# Minibinder edits against a Pseudomonas F420 reductase

The target is an NADPH-dependent F420 reductase from an unclassified Pseudomonas.

Target sequence: MKIGILGAGAVGQAFAELALNRGFEVMISNSRGLETLGELAESIGCKIGTKEEAAAFGEIILLAIPLKAYRTIPVELLAGKIVLDATNYFPARDGPMEIFDQGLMSTSELIANHLSLSCVVKGFSAIPMKELAKDAQSTGSLLRRALPIAGDDLDAKQKVLRLHDRLGFDVLDTGSLADSWRFERGRPAFCVFFQLAGLEKVLADTPKILVSH

Starting binder: LLEGVKTLEDARAFHLEYMEKIDAYYASGSEADLEEFTAYREAMEVIVLERFDPDEVYKALAAQ

The two are predicted to dock like this:
Amino acid sequence: MKIGILGAGAVGQAFAELALNRGFEVMISNSRGLETLGELAESIGCKIGTKEEAAAFGEIILLAIPLKAYRTIPVELLAGKIVLDATNYFPARDGPMEIFDQGLMSTSELIANHLSLSCVVKGFSAIPMKELAKDAQSTGSLLRRALPIAGDDLDAKQKVLRLHDRLGFDVLDTGSLADSWRFERGRPAFCVFFQLAGLEKVLADTPKILVSH
Amino acid sequence: LLEGVKTLEDARAFHLEYMEKIDAYYASGSEADLEEFTAYREAMEVIVLERFDPDEVYKALAAQ
């Protein structure tokens, strides 16, 4: 499996390091150009490329940019790809967005509405990426962290489920992108360590409507 | 950090503080905010996995 990464910040780097350690082929890109990635290629050992090259390279494309930058991704760039949406809404970073503050739409729904030719799966959004390698464990480990996913395409979710397992995580399919509010920023499952049974219970107890401004 | 977390109500209040530390880090990117975020994340892990009955703590964290 080949993984393209859009965004070479802390999220993109942490994911690339783990994926390479687990035997994936990885190409990372950013918006600034290939020369800004040279040190990263040497230190991590991943391929570097333009966003076009990373999109063509990957079977799964990790979206590792700030949410506020989502409109900068051309719709056709990721056409027919599985897009792993690791983004989160941070109002102080992204600017206030009433659609999220009023609970009208999940962040991944907005991403999927923009990337209308892609199969968007929300995943790796509820873990601090600095903890990614530390928390990754072999299948059958007693302390394996579970992470939630959501998506509207069953085949895309199955590939992302297998990706989680190979990277060292148990995975809970929480349903559609419309239901992914359960593990958004500020919710109990967000960036809190759970094993699979605990994750299922905390999500079941999370109320659907709760946004206070 | 954990010395102030004795009840499930304390755990819920701590969770809200942890969310604020996450927001602060992603707003600033500073090393000081990262250290505080990390300390709160480690404490939150103890609260969820070790300090309380799991079924009770999950409900407390999910409370509005």

All structures and binding effects described here are computed predictions, not measurements.

## Alanine 27 to glycine

The predicted effect of alanine 27 to glycine on affinity is beneficial. In the binder's first helix, Ala27 only grazes the target's Ala92, and Gly27 grazes both Ala92 and Arg93. Losing the methyl group may allow a closer approach, but such light contacts explain little. This variant becomes the template.

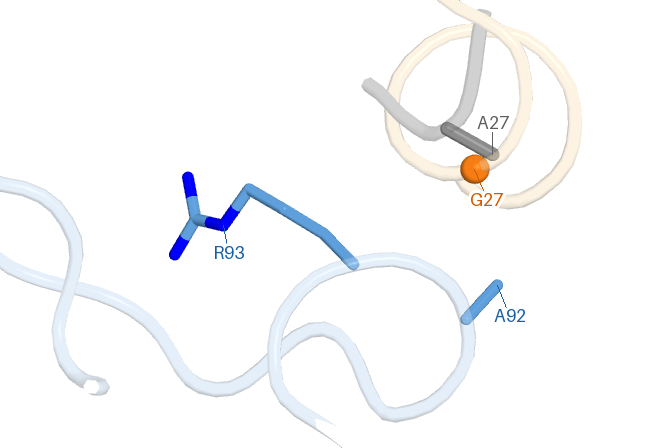
Alanine 27 to glycine beside target Ala92 and Arg93, with the old side chain in gray, the new residue in orange and target residues in blue. Here and below, any dashes link polar atoms that lie close in one sampled model; the discussion ignores those that don't recur across predictions.

## Arginine 41 to alanine, leucine 61 to valine

This variant is predicted to bind much worse. Arg41, in the binder's second helix, packs against target Pro128 and Glu131 and forms a salt bridge with the latter. Leu61, in the third helix, brushes target Pro188 and Phe194. With both shortened, the binder has no reliable placement. The lost salt bridge is a plausible cause, though either edit could contribute. The template stays.

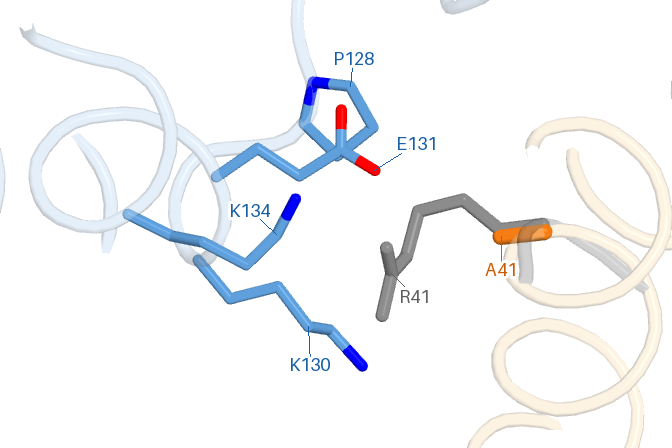
Arginine 41 to alanine, overlaid on the template's pose, with target Pro128, Lys130, Glu131 and Lys134.

## Glutamate 42 to lysine

In the prediction, glutamate 42 to lysine is a setback. Neither side chain at this second-helix position makes steady contact with the target, and the one gain, binder Val48 packing against target Val192, does not explain a loss. The charge reversal may act at longer range. The edit is set aside.

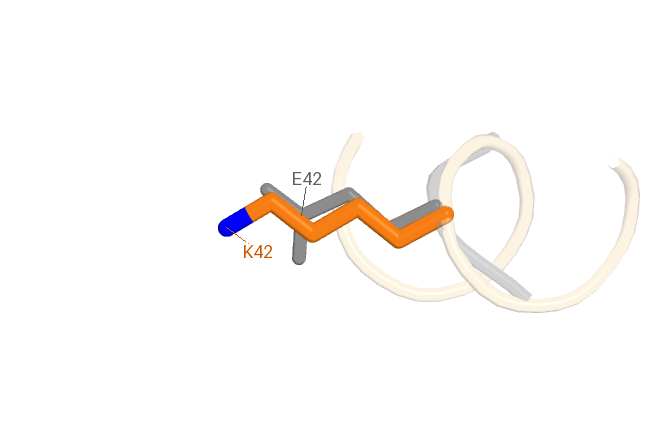
Glutamate 42 to lysine, with no target residue near enough to draw.

## Glutamate 45 to alanine, leucine 61 to asparagine

For this variant, modelled binding deteriorates sharply. Glu45, in the second helix, lies near the target's like-charged Asp135, so removing it might seem helpful, yet no dependable pose emerges. Alanine offers little surface, and asparagine puts a polar group where leucine skims the target's nonpolar Pro188 and Phe194. Either might be costly, and neither is kept.

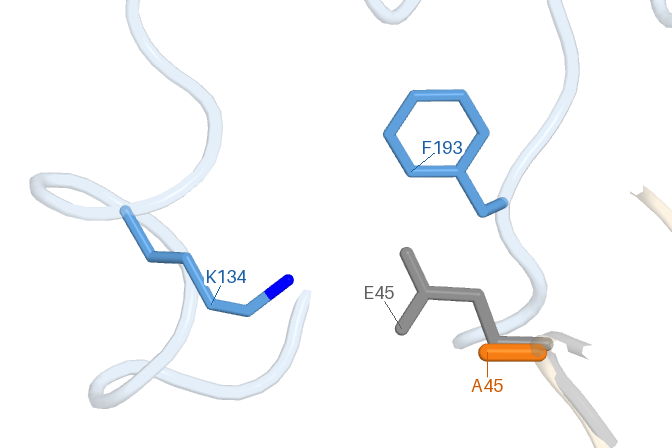
Glutamate 45 to alanine, overlaid on the template's pose, near target Lys134 and Phe193.

## Tyrosine 18 to asparagine, arginine 41 to asparagine

This pair looks like a long step backward in predicted binding. Tyr18, in the first helix, hydrogen-bonds to the backbone of target Cys191 and packs against Cys191 and Val192. Asparagine probably lacks the reach for that, and at position 41 it cannot form the salt bridge to target Glu131. The pose becomes uncertain, and the template is unchanged.

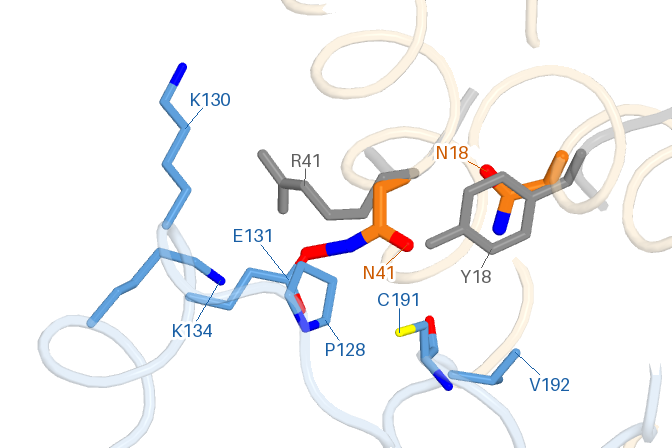
Tyrosine 18 and arginine 41, each to asparagine, with target Pro128, Glu131, Cys191 and Val192.

## Isoleucine 22 to threonine, methionine 44 to arginine

The expected effect of these edits on affinity is strongly detrimental. Ile22, in the first helix, rests on target Phe90 and Phe190, while Met44, in the second, rests on target Val192. The variant finds no convincing pose, perhaps because a hydroxyl and a positive charge are poor partners for these hydrophobic loop residues. Both edits are dropped.

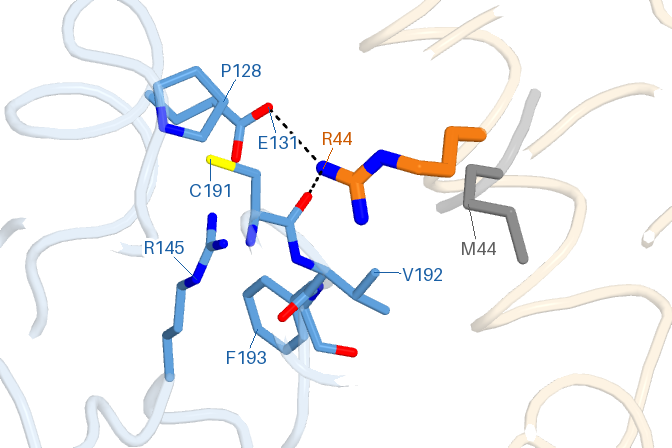
Methionine 44 to arginine among target Pro128, Arg145, Val192 and Phe193.

## Arginine 41 to lysine, aspartate 55 to glycine

This variant is expected to bind far worse. Lysine keeps the charge facing target Glu131 but has less reach and different hydrogen-bonding geometry. Glycine removes the salt bridge from binder Asp55 to target Lys201 and may loosen the third helix. With no trustworthy pose, the two effects cannot be separated. The template stands.

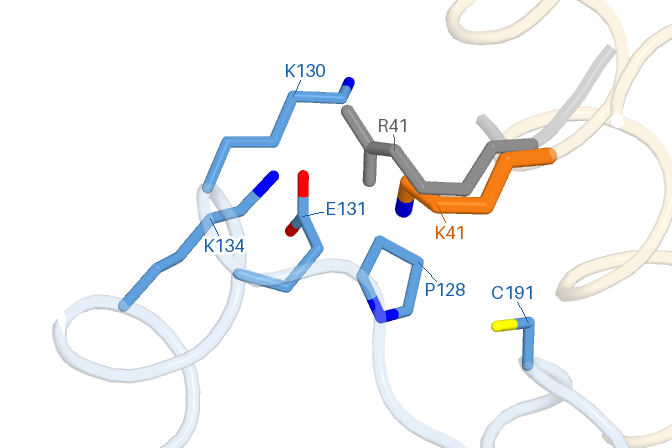
Arginine 41 to lysine near target Pro128, Lys130, Glu131 and Lys134.

## Aspartate 23 to tyrosine, leucine 61 to methionine

The computed result for this pair is a major setback. Asp23, in the first helix, forms a salt bridge with target Arg185 that a bulky, neutral tyrosine cannot replace. Methionine is a milder substitution at a light contact, though it cannot be cleared of blame. The binder loses its defined placement, and neither edit carries forward.

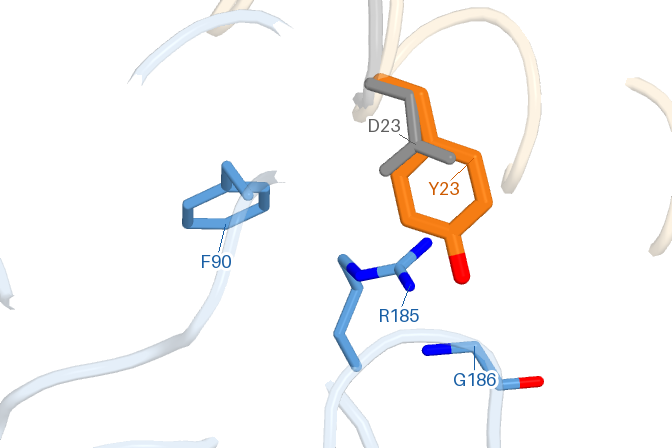
Aspartate 23 to tyrosine, overlaid on the template's pose, with target Phe90, Arg185 and Gly186.

## Tyrosine 18 to proline, arginine 41 to methionine

For this variant, binding is predicted to deteriorate severely. Proline gives up the hydrogen bond to target Cys191 and is likely to distort the first helix. Methionine could retain some packing against target Pro128, but has no charge for Glu131. No credible pose results, so the template remains.

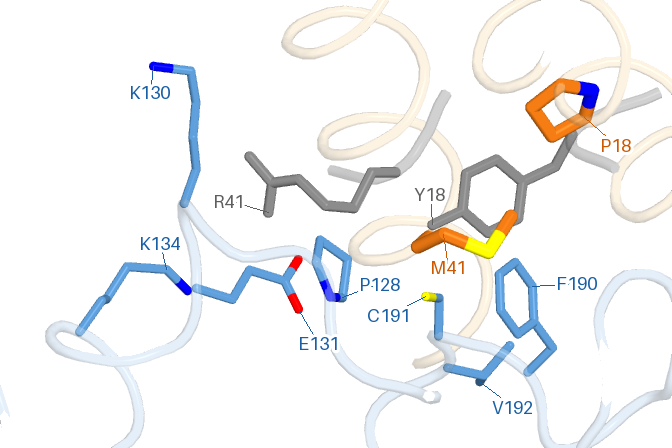
Tyrosine 18 to proline and arginine 41 to methionine, with target Pro128, Glu131, Cys191 and Val192.

## Threonine 38 to aspartate, glutamate 42 to lysine

This combination looks like an improvement in modelled binding. Thr38, in the second helix, only just reaches target Lys130, whereas Asp38 packs against it and forms a salt bridge. Lys42 again has no steady contact. Since Lys42 alone is unfavorable on the same template, the gain points to Asp38 and its complementary charge. Both edits enter the template.

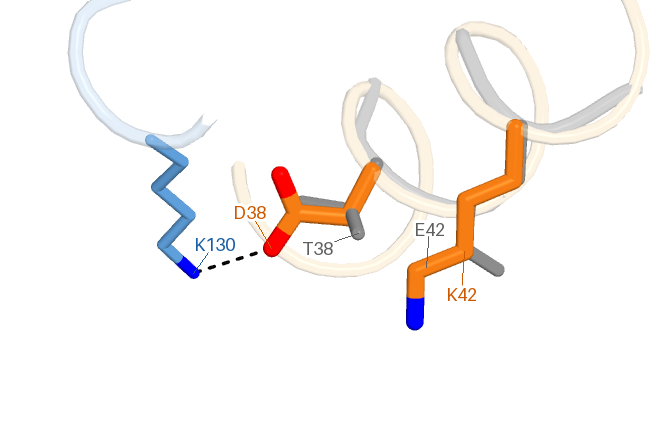
Threonine 38 to aspartate and glutamate 42 to lysine, with target Lys130.

## Tyrosine 18 to histidine, leucine 34 to aspartate

The predicted effect of this pair on affinity is heavily detrimental. Histidine is aromatic but shorter than tyrosine, and may miss the backbone of target Cys191. Leu34, in the second helix, lightly touches target Lys130; aspartate could in principle pair with that lysine, but it sacrifices nonpolar surface and favors a helix less. The pose is unresolved, and both edits are discarded.

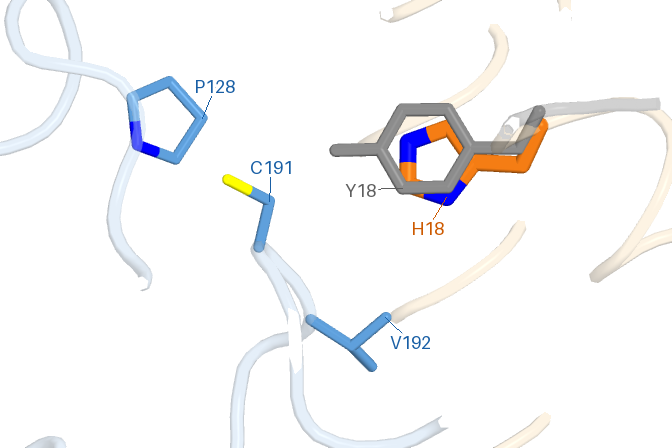
Tyrosine 18 to histidine beside target Pro128, Cys191 and Val192.

## Aspartate 23 to glutamate, glutamine 64 to glutamate

This variant is computed to bind much worse. Glutamate preserves the charge opposite target Arg185, but its extra methylene may spoil the salt bridge's geometry. Gln64, the binder's last residue, skims target Pro207 and Ile209, which offer no partner for a new charge. These modest changes leave no reliable pose, which the contacts do not fully explain. The template holds.

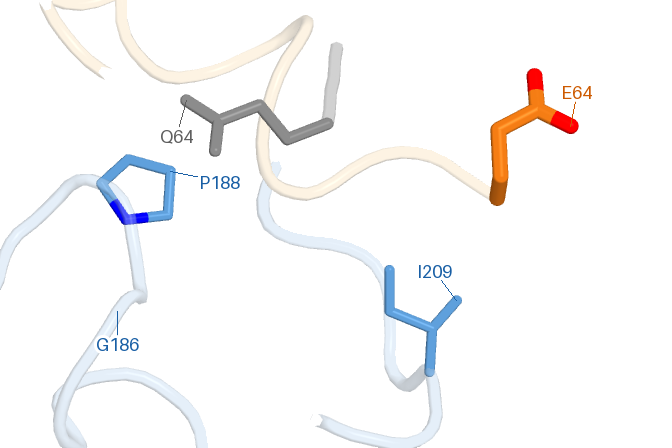
Glutamine 64 to glutamate, overlaid on the template's pose, with target Gly186, Pro188 and Ile209.

## Glutamate 45 to arginine, leucine 49 to valine

Taken together, these edits are a predicted improvement. In the template, Glu45 pairs with target Lys134 but sits close to the acidic Glu131 and Asp135. Arg45 forms salt bridges with both acids and packs against target Phe193, although it approaches the like-charged Arg145. One helical turn along, Val49 keeps leucine's contact with Phe193. Better charge matching is the likeliest explanation, but neither edit is tested alone. Both join the template.

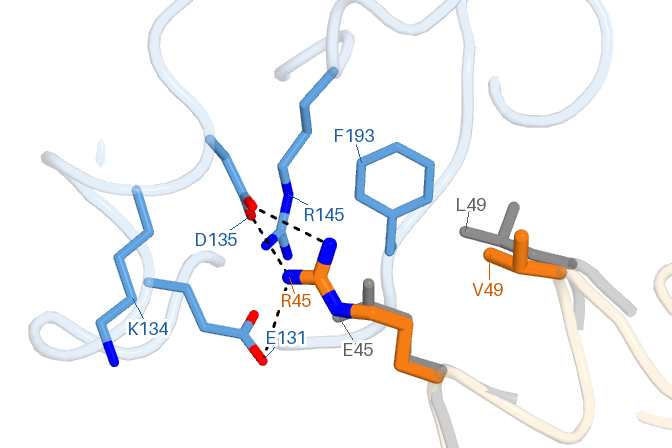
Glutamate 45 to arginine and leucine 49 to valine, with target Glu131, Asp135, Arg145 and Phe193.

## Arginine 41 to alanine, tyrosine 58 to arginine

For this variant, predicted binding improves. Ala41 loses the salt bridge and only grazes target Pro128 and Glu131. In the third helix, Tyr58 packs against target Lys201 and Val202; Arg58 adds Phe194 and Gly198, despite sharing Lys201's charge. Binder Ile22, Leu34 and Gln64 also gain packing against target Cys191, Lys130 and Pro207, respectively.

Ala41 appeared earlier in a much poorer variant. It may be tolerated now because Arg45 already serves Glu131, though its partner edit also differs. The gain belongs to the pair, and both edits pass into the template.

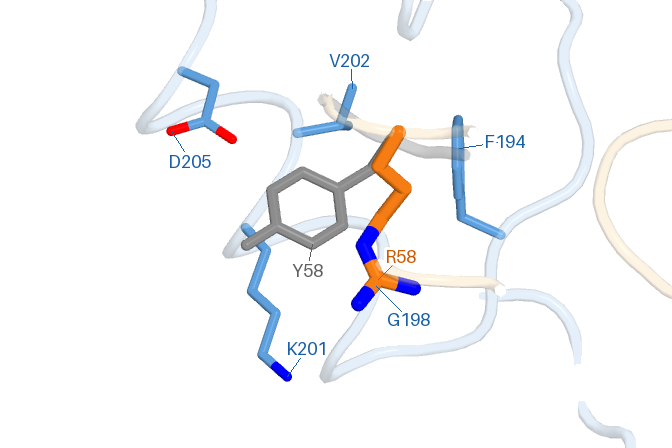
Tyrosine 58 to arginine along target Phe194, Gly198, Lys201, Val202 and Asp205.

## Valine 49 to phenylalanine, arginine 58 to glutamate

This pair looks like a step backward in the prediction. Phe49 packs against target Phe193 as valine does, gaining no new partner. Glu58 loses contact with target Gly198 and sits near the like-charged Asp205, without forming a salt bridge to Lys201. These changes may outweigh new packing between binder Tyr26 and target Met129. The template keeps Val49 and Arg58.

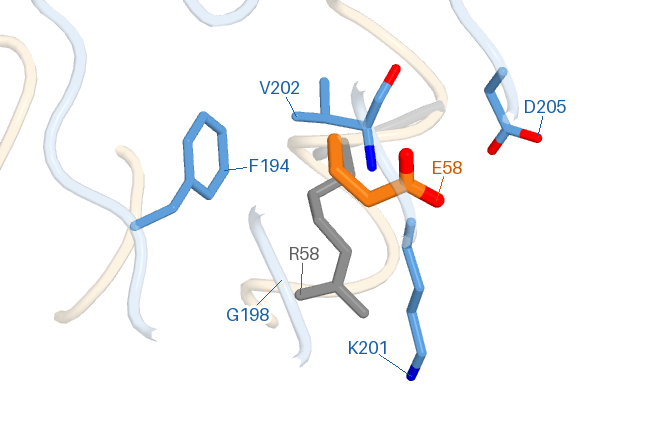
Arginine 58 to glutamate near target Phe194, Gly198, Lys201, Val202 and Asp205.

## Phenylalanine 37 to tyrosine, leucine 61 to phenylalanine

The modelled effect of these edits on affinity is detrimental. In the second helix, Tyr37 keeps phenylalanine's packing against target Pro128. Phe61 presses on target Pro188 but loses leucine's light contacts with Val192 and Phe194. Binder Ile22 and Gln64 also stop packing against target Cys191 and Pro207, suggesting that the added bulk shifts the binder. Neither edit is adopted.

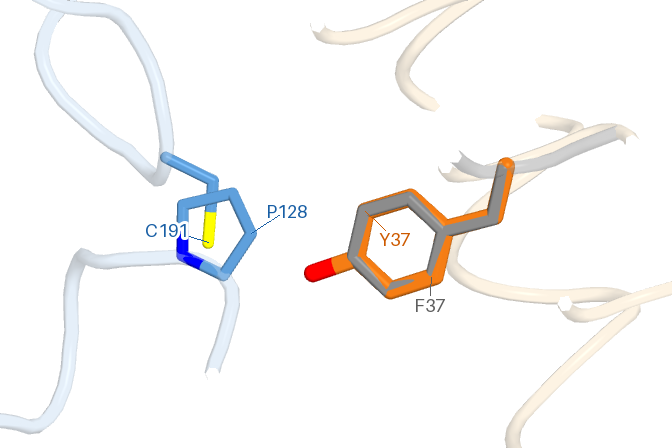
Phenylalanine 37 to tyrosine beside target Pro128 and Cys191.

## Histidine 15 to asparagine, tyrosine 26 to arginine

This variant is predicted to bind far worse. Both positions lie in the first helix, where His15 skims the target loop at Gly186, Arg187, Pro188 and Val192, and Tyr26 packs against target Phe90. Arginine removes that aromatic pairing and may bring positive charge toward target Arg93 and Arg185, while asparagine offers less surface than histidine. No pose is well supported, and the template is retained.

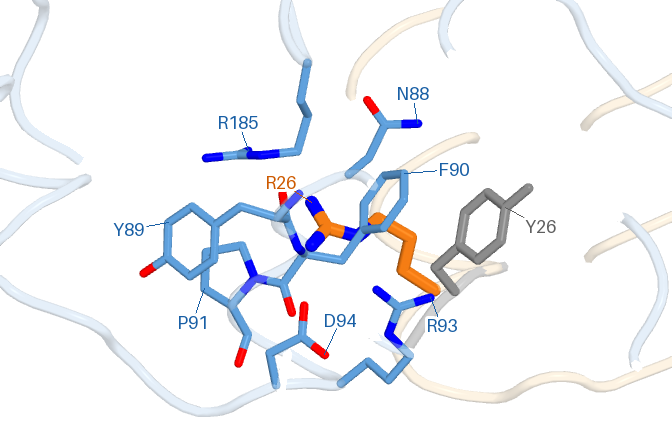
Tyrosine 26 to arginine, overlaid on the template's pose, near target Phe90, Arg93, Asp94 and Arg185.

## The resulting design

The best design overall carries Gly27, Asp38, Ala41, Lys42, Arg45, Val49 and Arg58. It is predicted to bind far better than the starting binder, with a confidently modelled interface.

Final binder: LLEGVKTLEDARAFHLEYMEKIDAYYGSGSEADLEEFDAYAKAMRVIVVERFDPDEVRKALAAQ

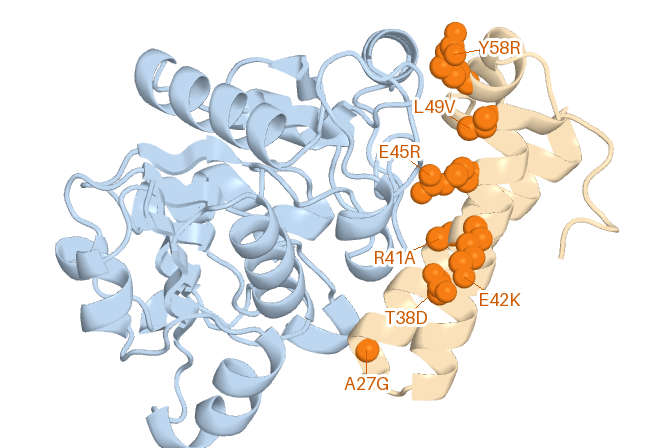
The final complex, with the target in pale blue, the binder in pale orange and side chains that differ from the start as orange spheres.

## What this target wants from a binder

The predictions favor nonpolar packing against the target's loops. Binder Tyr18 supplies a ring and a hydrogen bond at Cys191, Ile22 and Tyr26 cover Phe90, Phe37 meets Pro128, Met44 meets Val192, and Val49 suffices for Phe193.

Around this packing, they favor matched charges: binder Asp23 for target Arg185, Asp38 for Lys130, Asp55 for Lys201, and Arg45 for both Glu131 and Asp135. Position 58 suits a long side chain such as arginine lying along target Phe194 to Val202, and position 27 favors glycine over alanine. Lys42 is retained without evidence that it helps, and it sits near the target's like-charged Lys134.

The predictions discourage replacing binder Tyr18, Asp23 or Leu61, putting more polar residues at 22, 26 or 44, placing an acid at 58, or leaving target Glu131 without an arginine partner. All of these cautions come from paired edits, so the cost of each individual change remains uncertain.